# Designing an antibody Fv against YtxJ

The target is the bacillithiol system redox-active protein YtxJ from Bacteroidota, possibly a single domain of it.

Target sequence: MGLFDKMFSSEKKQEKEEKSVTPWIDLNSMAQLDQLEERSKERTVAILKHSTTCGISRMVLKMFESDYNLDENEPIDLYFLDLRAHRDISNAIAERLRVKHESPQLIVLKNGEVVHHSSHQAISADKLKELI

Starting Fv, numbered sequentially along each chain: VH: DVQLQESGPSLVKPSQTLSLTCSVTGDDIDWDNWSWIRKFPGNRLEYMGFVFTSDSALYNPSLKSRISITRDTSKNQYYLDLNSVTTEDTATYYCANEGGEYWGQGTLVTVSA VL: DIVLTQSPATLSVTPGNSVSLSCRASQSVDDDLHWYQQKSHESPRLLIKYATELESGIPSRFSGSGSGTDFTLSINSVETEDFGMYFCQQTNGFPYTFGGGTKLEIK

Co-folded model of the target and the binder:
């Protein structure tokens, strides 16, 4: 069974009601990148790297937002990185965190360390609940 | 500006492997996903698949056992291999980024004895 | 596979008039529907992405509308350079698929 079969399931796309809006923080400066590493010592930090022109990235984003179910009080900061607009930040993430660049990619930090990364169809919002 | 150019044979015999190269200039192929698309006689377009920056690929199930898309970042190129071709594989082959913003000029490949 | 049905197959128009081209999907594709132009001996050119978003560099006489299963490409005041083939493409599900095309020709 391919990973795409999960993304094509119509039953997953039917559960849109009553989900909270996904609390994205735009990651658009190098200063924010420095700050989020320090924040990870107190909170879980997640970064979703997204390509605005990529169909797979859009499918993954839609499913992530549909499945996101953490409330606003959870100790998590959720960042959104537009790869096409901020290649410099993406390069810095790969260099500093020693995670090979992928598009799309989810990276999760705790205490200054990468505790999870996944790419493409493996990206899941359910994973965040396990890591907070 | 990003430019894509296909290269490879224009004539391939049945049962052989069709191999094409896409040369990309103006950007690094690590920053996008890269695809092959073909247009059959009669104007029917088929999305064949694309390769991720991880070097994994996603293939149209109609071609799964016959197709391979790979890349070489040192040359800024990516490739199509289509095995066991028949006359029904005669088409114009295009390379393009996954989002369809950039396309090569297309190369006609005829499969004939 | 998600089937896209384009109509009409051929559309004849006098330059200066406006036209609408239809694309219908066999199941909902949300707004993941894109429009391409392909002139003779050229590669496809992206016109509209995500049903309504005009691609950079494309004249404003082109516009897209629709969502779900029914989509329209409109060309206001057709110019001689607009004649050629028009294809819709969906990226809501893989494999991505194209419509059969509409040929826009001079009347």

The target's site includes the stretch from Thr53 to Ile56, the basic residues Arg58, Lys62, Arg84 and Arg87, and loops bearing His101 and His120. None of these binders has been made or assayed; structures and outcomes alike are computed.

## Candidate 1

After light-chain Y50L, the binder is predicted to hold the target more tightly than the starting design does. This CDR-L2 position rests against target Arg58 as either tyrosine or leucine, suggesting that aliphatic contact suffices. Elsewhere, hydrogen bonds form to target Lys100 and His120, while salt bridges to Arg84 and Lys62 drop out. This becomes the working design.

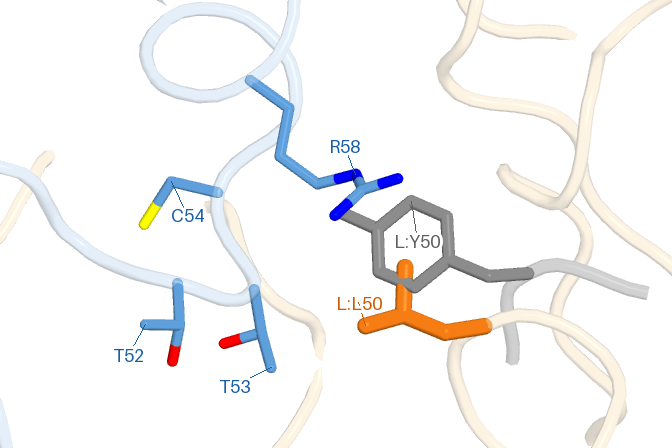
Light-chain Y50L near target Cys54 and Arg58, with the old side chain gray, the new one orange and target residues blue. Throughout, dashed lines are the polar contacts of just the one model drawn; the description keeps to bonds found in a majority of the models.

## Candidate 2

Introduced together, heavy-chain S54R and light-chain T91G are a large predicted setback for binding. In CDR-H2, Ser54 hydrogen-bonds to target Glu102 and His120, whereas the much longer arginine finds no lasting partner. Light-chain position 91 only grazes the target before and after. The lost bonds may matter, but neither replacement is tested alone.

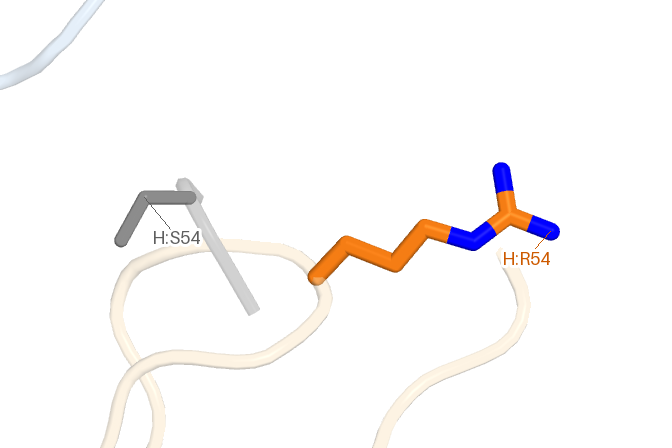
Heavy-chain S54R, with the old binder laid onto the new pose and no target residue near enough to draw.

## Candidate 3

For the variant with heavy-chain W31S and F50W and light-chain K49N, predicted binding strength shrinks sharply. No reliable complex emerges. Serine probably cannot cover the surface that Trp31 spans in CDR-H1, across target Arg87, Ser90, Asn91 and His101. However, heavy-chain Phe50 against target Ile56 and light-chain Lys49 against target Thr53 also change, so the cause stays open.

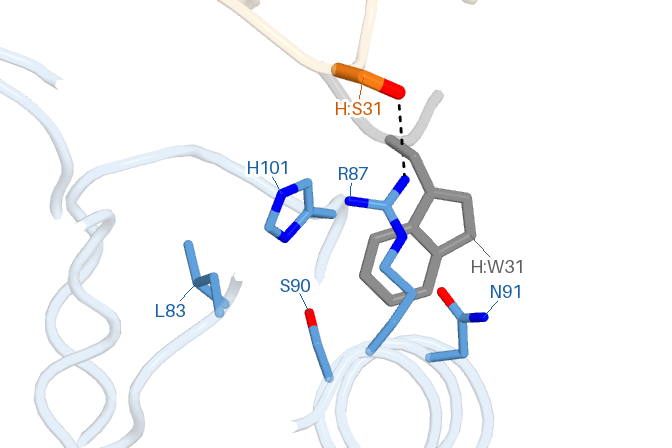
Heavy-chain W31S with target Leu83, Arg87, Ser90, Asn91 and His101.

## Candidate 4

Per the model, light-chain T91S with Y96M probably boosts affinity greatly. In CDR-L3, position 91 remains a glancing contact. Tyr96 touches target Gly55 and Met59 and hydrogen-bonds to the Ile56 backbone; methionine keeps only the Gly55 contact. Meanwhile, heavy-chain Asp30 and Thr53 gain hydrogen bonds to target His101 and Ser103, respectively. Slimmer side chains may let the Fv settle differently. Both replacements enter the working design.

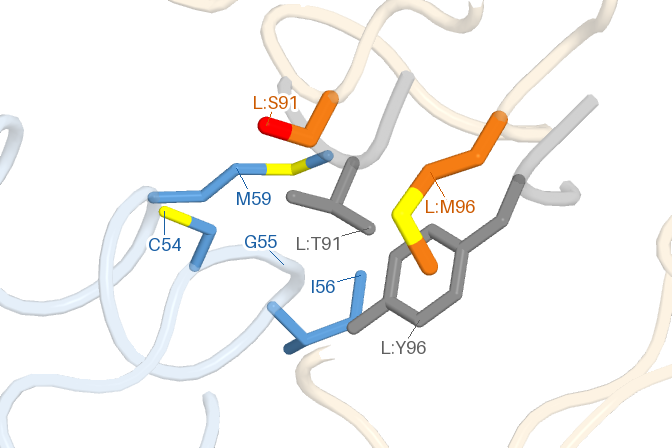
Light-chain Y96M and T91S with target Cys54, Gly55, Ile56 and Met59.

## Candidate 5

Heavy-chain E101D with light-chain K49R pushes predicted binding downward. Either acid in CDR-H3 forms a salt bridge with target Arg84, and neither base at framework position 49 makes lasting contact. The cost may lie elsewhere, since heavy-chain Glu98 loses its hydrogen bond to target Thr53 and light-chain Leu50 leaves target Cys54.

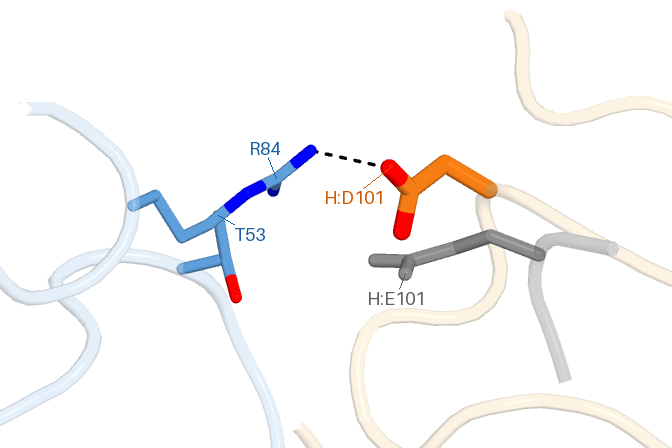
Heavy-chain E101D with target Thr53 and Arg84.

## Candidate 6

After heavy-chain D55E, the binder is expected to hold on about as tightly as the working design does. Asp55 in CDR-H2 only brushes target Lys100, and glutamate has no consistent partner, so the position seems peripheral. The replacement is not kept.

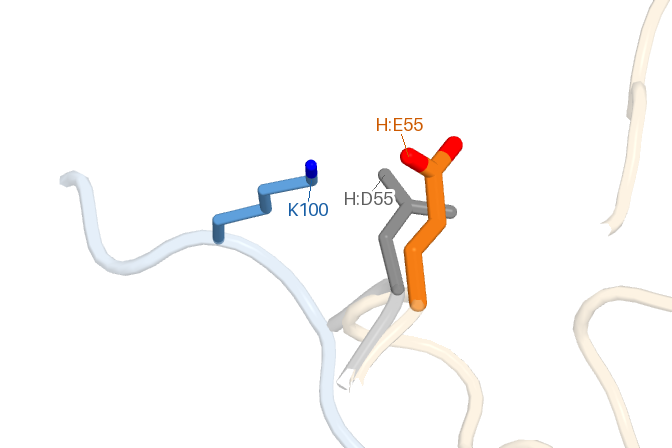
Heavy-chain D55E with target Lys100.

## Candidate 7

Introduced into this binder, heavy-chain E98D is predicted to be neutral. Both acids in CDR-H3 hydrogen-bond to target Thr53 and Ser57 and to the Ile56 and Ser57 backbone. Aspartate adds a bond to the Gly55 backbone, but either length apparently serves. The working design stays unchanged.

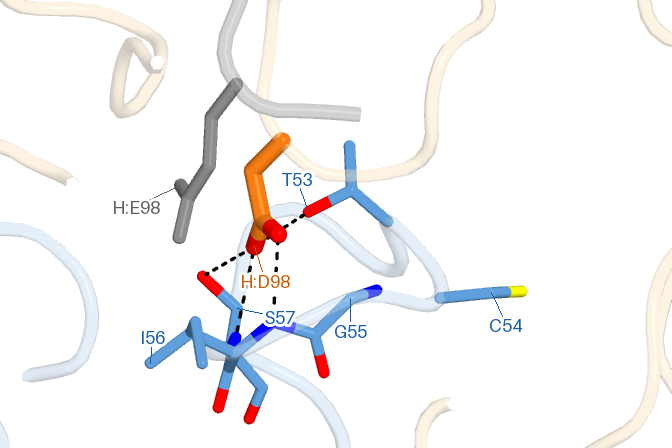
Heavy-chain E98D with target Thr53 through Ser57.

## Candidate 8

For the heavy-chain D30E, F50N and E98D variant, computed binding strength grows. Position 30 keeps its backbone hydrogen bond to target His101, Asn50 touches target Ile56 as phenylalanine did, and Asp98 preserves the polar network. Heavy-chain Tyr47 now reaches Ile56 too, perhaps because asparagine leaves room, and light-chain Phe94 meets target Met59. Since E98D alone is neutral, the gain probably involves the other replacements or the combination. All three join the working design.

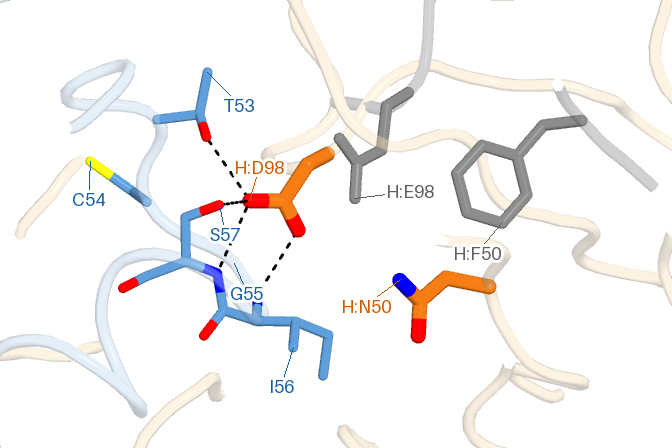
Heavy-chain E98D and F50N with target Thr53 through Ser57.

## Candidate 9

Per the model, heavy-chain G99N probably lowers affinity substantially. Gly99 in CDR-H3 merely skirts target Cys54 and Gly55. Asparagine adds hydrogen bonds to target Thr52 and the Thr53 and Cys54 backbone, but heavy-chain Asp98 loses its hold on target Thr53. The loop may need glycine's small size or flexibility more than extra bonds.

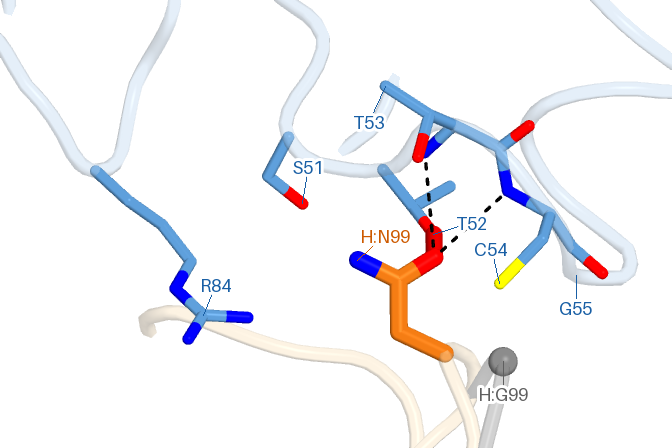
Heavy-chain G99N with target Ser51 through Gly55 and Arg84.

## Candidate 10

Heavy-chain D32K pushes modelled binding downward. Asp32 in CDR-H1 forms a salt bridge with target Arg84; lysine gives that up and sits close to target Arg87. Repulsion from this basic patch is a likely explanation.

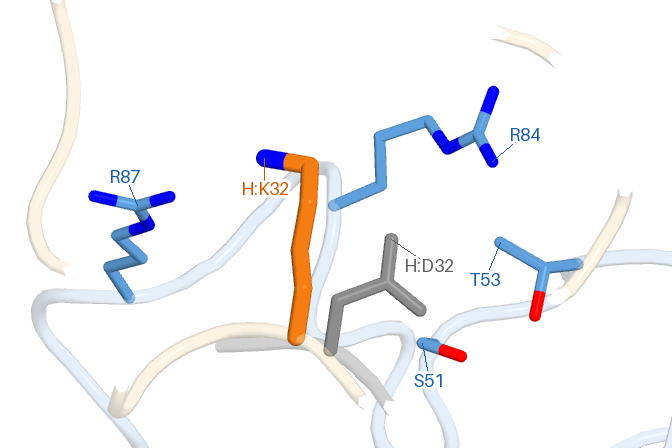
Heavy-chain D32K with target Arg84 and Arg87.

## Candidate 11

After heavy-chain T53N and D55E, the predicted grip is about as tight as the working design's. In CDR-H2, Thr53 hydrogen-bonds to target Glu102 and the Ser103 backbone, while asparagine bonds to the His101 backbone instead, which may compensate. Position 55 stays disengaged. Neither replacement is kept.

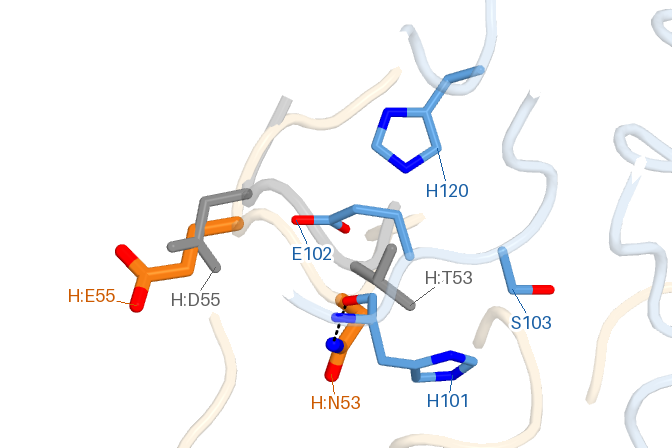
Heavy-chain T53N and D55E with target His101, Glu102, Ser103 and His120.

## Candidate 12

Introduced together, heavy-chain E30Y and D98Y are a major setback for predicted binding. The variant cannot be placed reliably on the target. Glu30 meets target His101 through its own backbone, which tyrosine could also offer. Asp98 seems the likelier trouble, since a bulky ring would struggle to reproduce its bonds along target Thr53 to Ser57.

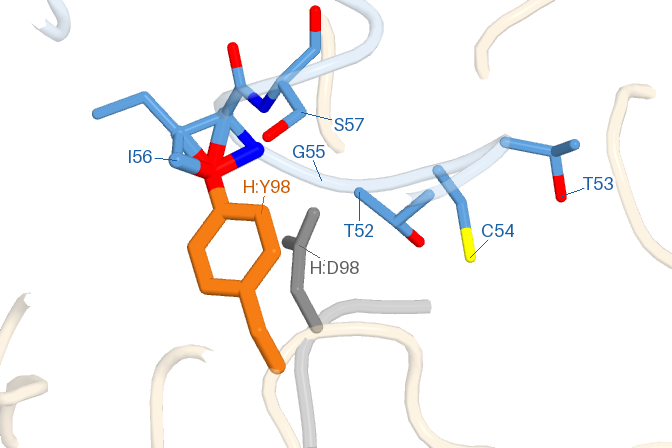
Heavy-chain D98Y with target Thr52 through Ser57.

## Candidate 13

For the variant with heavy-chain N33F and light-chain D32P, expected binding strength shrinks drastically. Its placement is uncertain. Asn33 in CDR-H1 hydrogen-bonds to target Ser57 and the Ser103 backbone, and Asp32 in CDR-L1 pairs with target Arg58 and Lys62. Neither new side chain offers that polar chemistry, so either could be responsible.

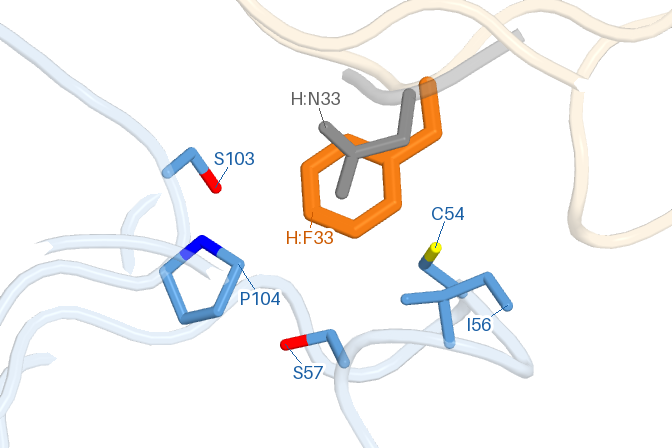
Heavy-chain N33F with target Ile56, Ser57, Ser103 and Pro104.

## Candidate 14

Per the model, light-chain G93S probably leaves affinity unaltered. Both glycine and serine make only marginal contact with target Met59, suggesting room for a small side chain at this CDR-L3 position. The working design keeps glycine.

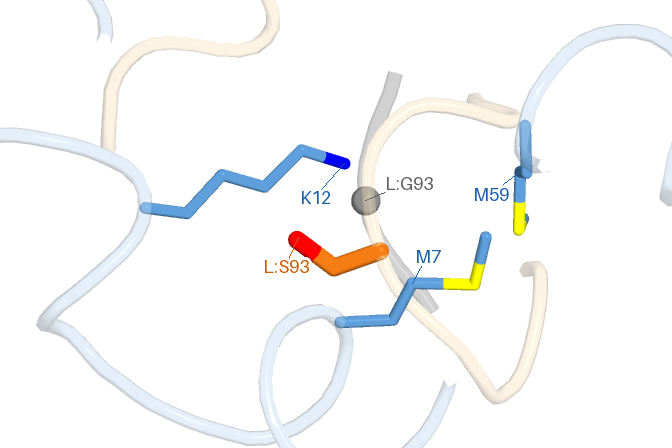
Light-chain G93S with target Met7, Lys12 and Met59.

## Candidate 15

Heavy-chain N97A pushes predicted binding steeply downward. Asn97 only grazes target Thr53 and Arg84, and alanine loses touch, which hardly explains so large a drop. Asparagine may instead support the shape of CDR-H3, since contacts made by heavy-chain Asp98 and Tyr47 and light-chain Phe94 also disappear.

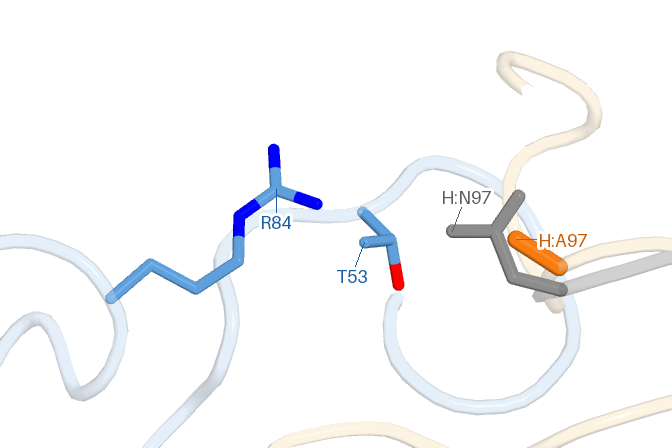
Heavy-chain N97A with target Thr53 and Arg84.

## Candidate 16

After heavy-chain S54R and D98V and light-chain S91F, the binder is predicted to hold on far more loosely than the working design does. No dependable binding arrangement appears. Valine lacks the carboxylate that Asp98 presents to target Thr53 and Ser57. Bulky residues also replace the serines bonded to target His120 and the Cys54 backbone, so any of the changes could contribute.

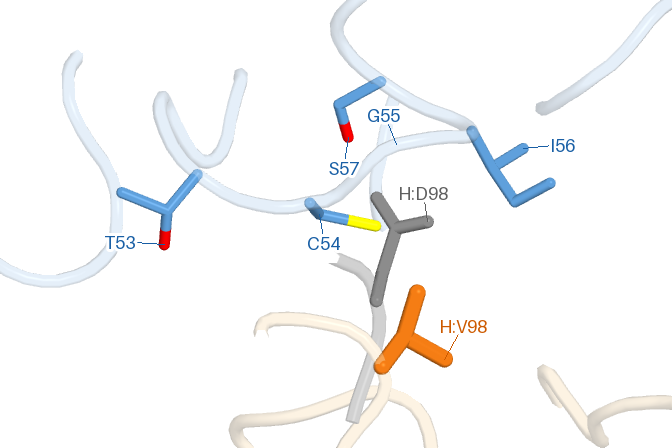
Heavy-chain D98V with target Thr53 through Ser57.

## Candidate 17

Introduced together, heavy-chain F52L, L58R and D98Y are a severe predicted setback. The modelled complex is unreliable. In CDR-H2, Phe52 lies against target Ile56 and His120, and Leu58 against target Phe4 and Ile56. The replacements shrink one hydrophobic contact, put a charge at the other and remove the Asp98 carboxylate; their effects cannot be separated.

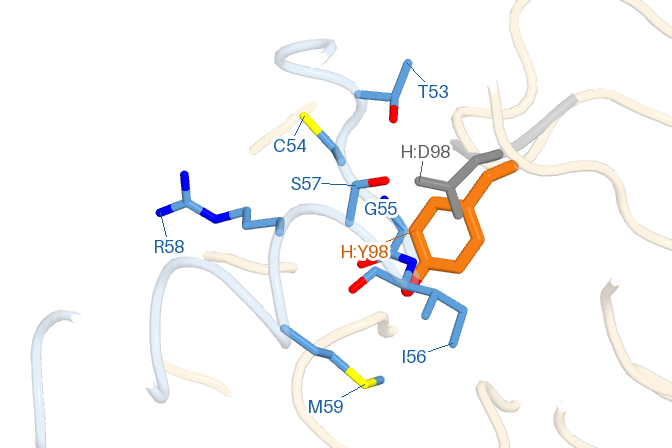
Heavy-chain D98Y, laid onto the earlier design's pose, with target Thr53 through Met59.

## What the predictions favor

The best design is candidate 8, with a confidently modelled interface and far better predicted binding than the start. It carries heavy-chain D30E, F50N and E98D and light-chain Y50L, T91S and Y96M.

Final sequence: VH: DVQLQESGPSLVKPSQTLSLTCSVTGDDIEWDNWSWIRKFPGNRLEYMGNVFTSDSALYNPSLKSRISITRDTSKNQYYLDLNSVTTEDTATYYCANDGGEYWGQGTLVTVSA VL: DIVLTQSPATLSVTPGNSVSLSCRASQSVDDDLHWYQQKSHESPRLLIKLATELESGIPSRFSGSGSGTDFTLSINSVETEDFGMYFCQQSNGFPMTFGGGTKLEIK

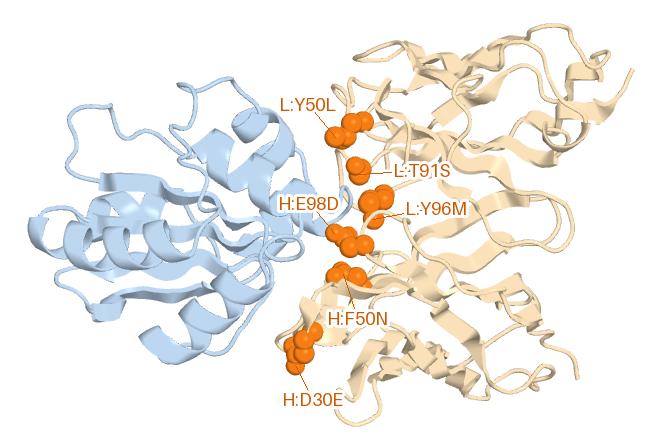
The final complex, with the target pale blue, the binder pale orange and side chains that differ from the start as orange spheres.

At the center, the predictions favor an acid at heavy-chain 98, hydrogen-bonded along target Thr53 to Ser57 and flanked by Asn97 and Gly99. Target Ile56 is surrounded by heavy-chain Tyr47, Asn50, Phe52 and Leu58 and light-chain Phe94 and Met96, a largely hydrophobic enclosure. Leucine is favored over tyrosine at light-chain 50, as is the Ser91 and Met96 pair over the original light-chain residues.

Around this, the modelled interface matches basic patches with acids: heavy-chain Asp27 meets target Arg87, heavy-chain Asp32 and Glu101 meet Arg84, and light-chain aspartates 30 to 32 serve Lys16, Arg58 and Lys62. Heavy-chain Trp31 supplies a broad aromatic face, while heavy-chain Asn33, Thr53 and Ser54 provide compact hydrogen-bonding partners.

Heavy-chain 55 and light-chain 93 appear tolerant of conservative changes. The predictions argue against lysine at heavy-chain 32, asparagine at 99 and alanine at 97. Less certainly, because these are only tried in combination, they disfavor arginine at heavy-chain 54 and tyrosine or valine at 98.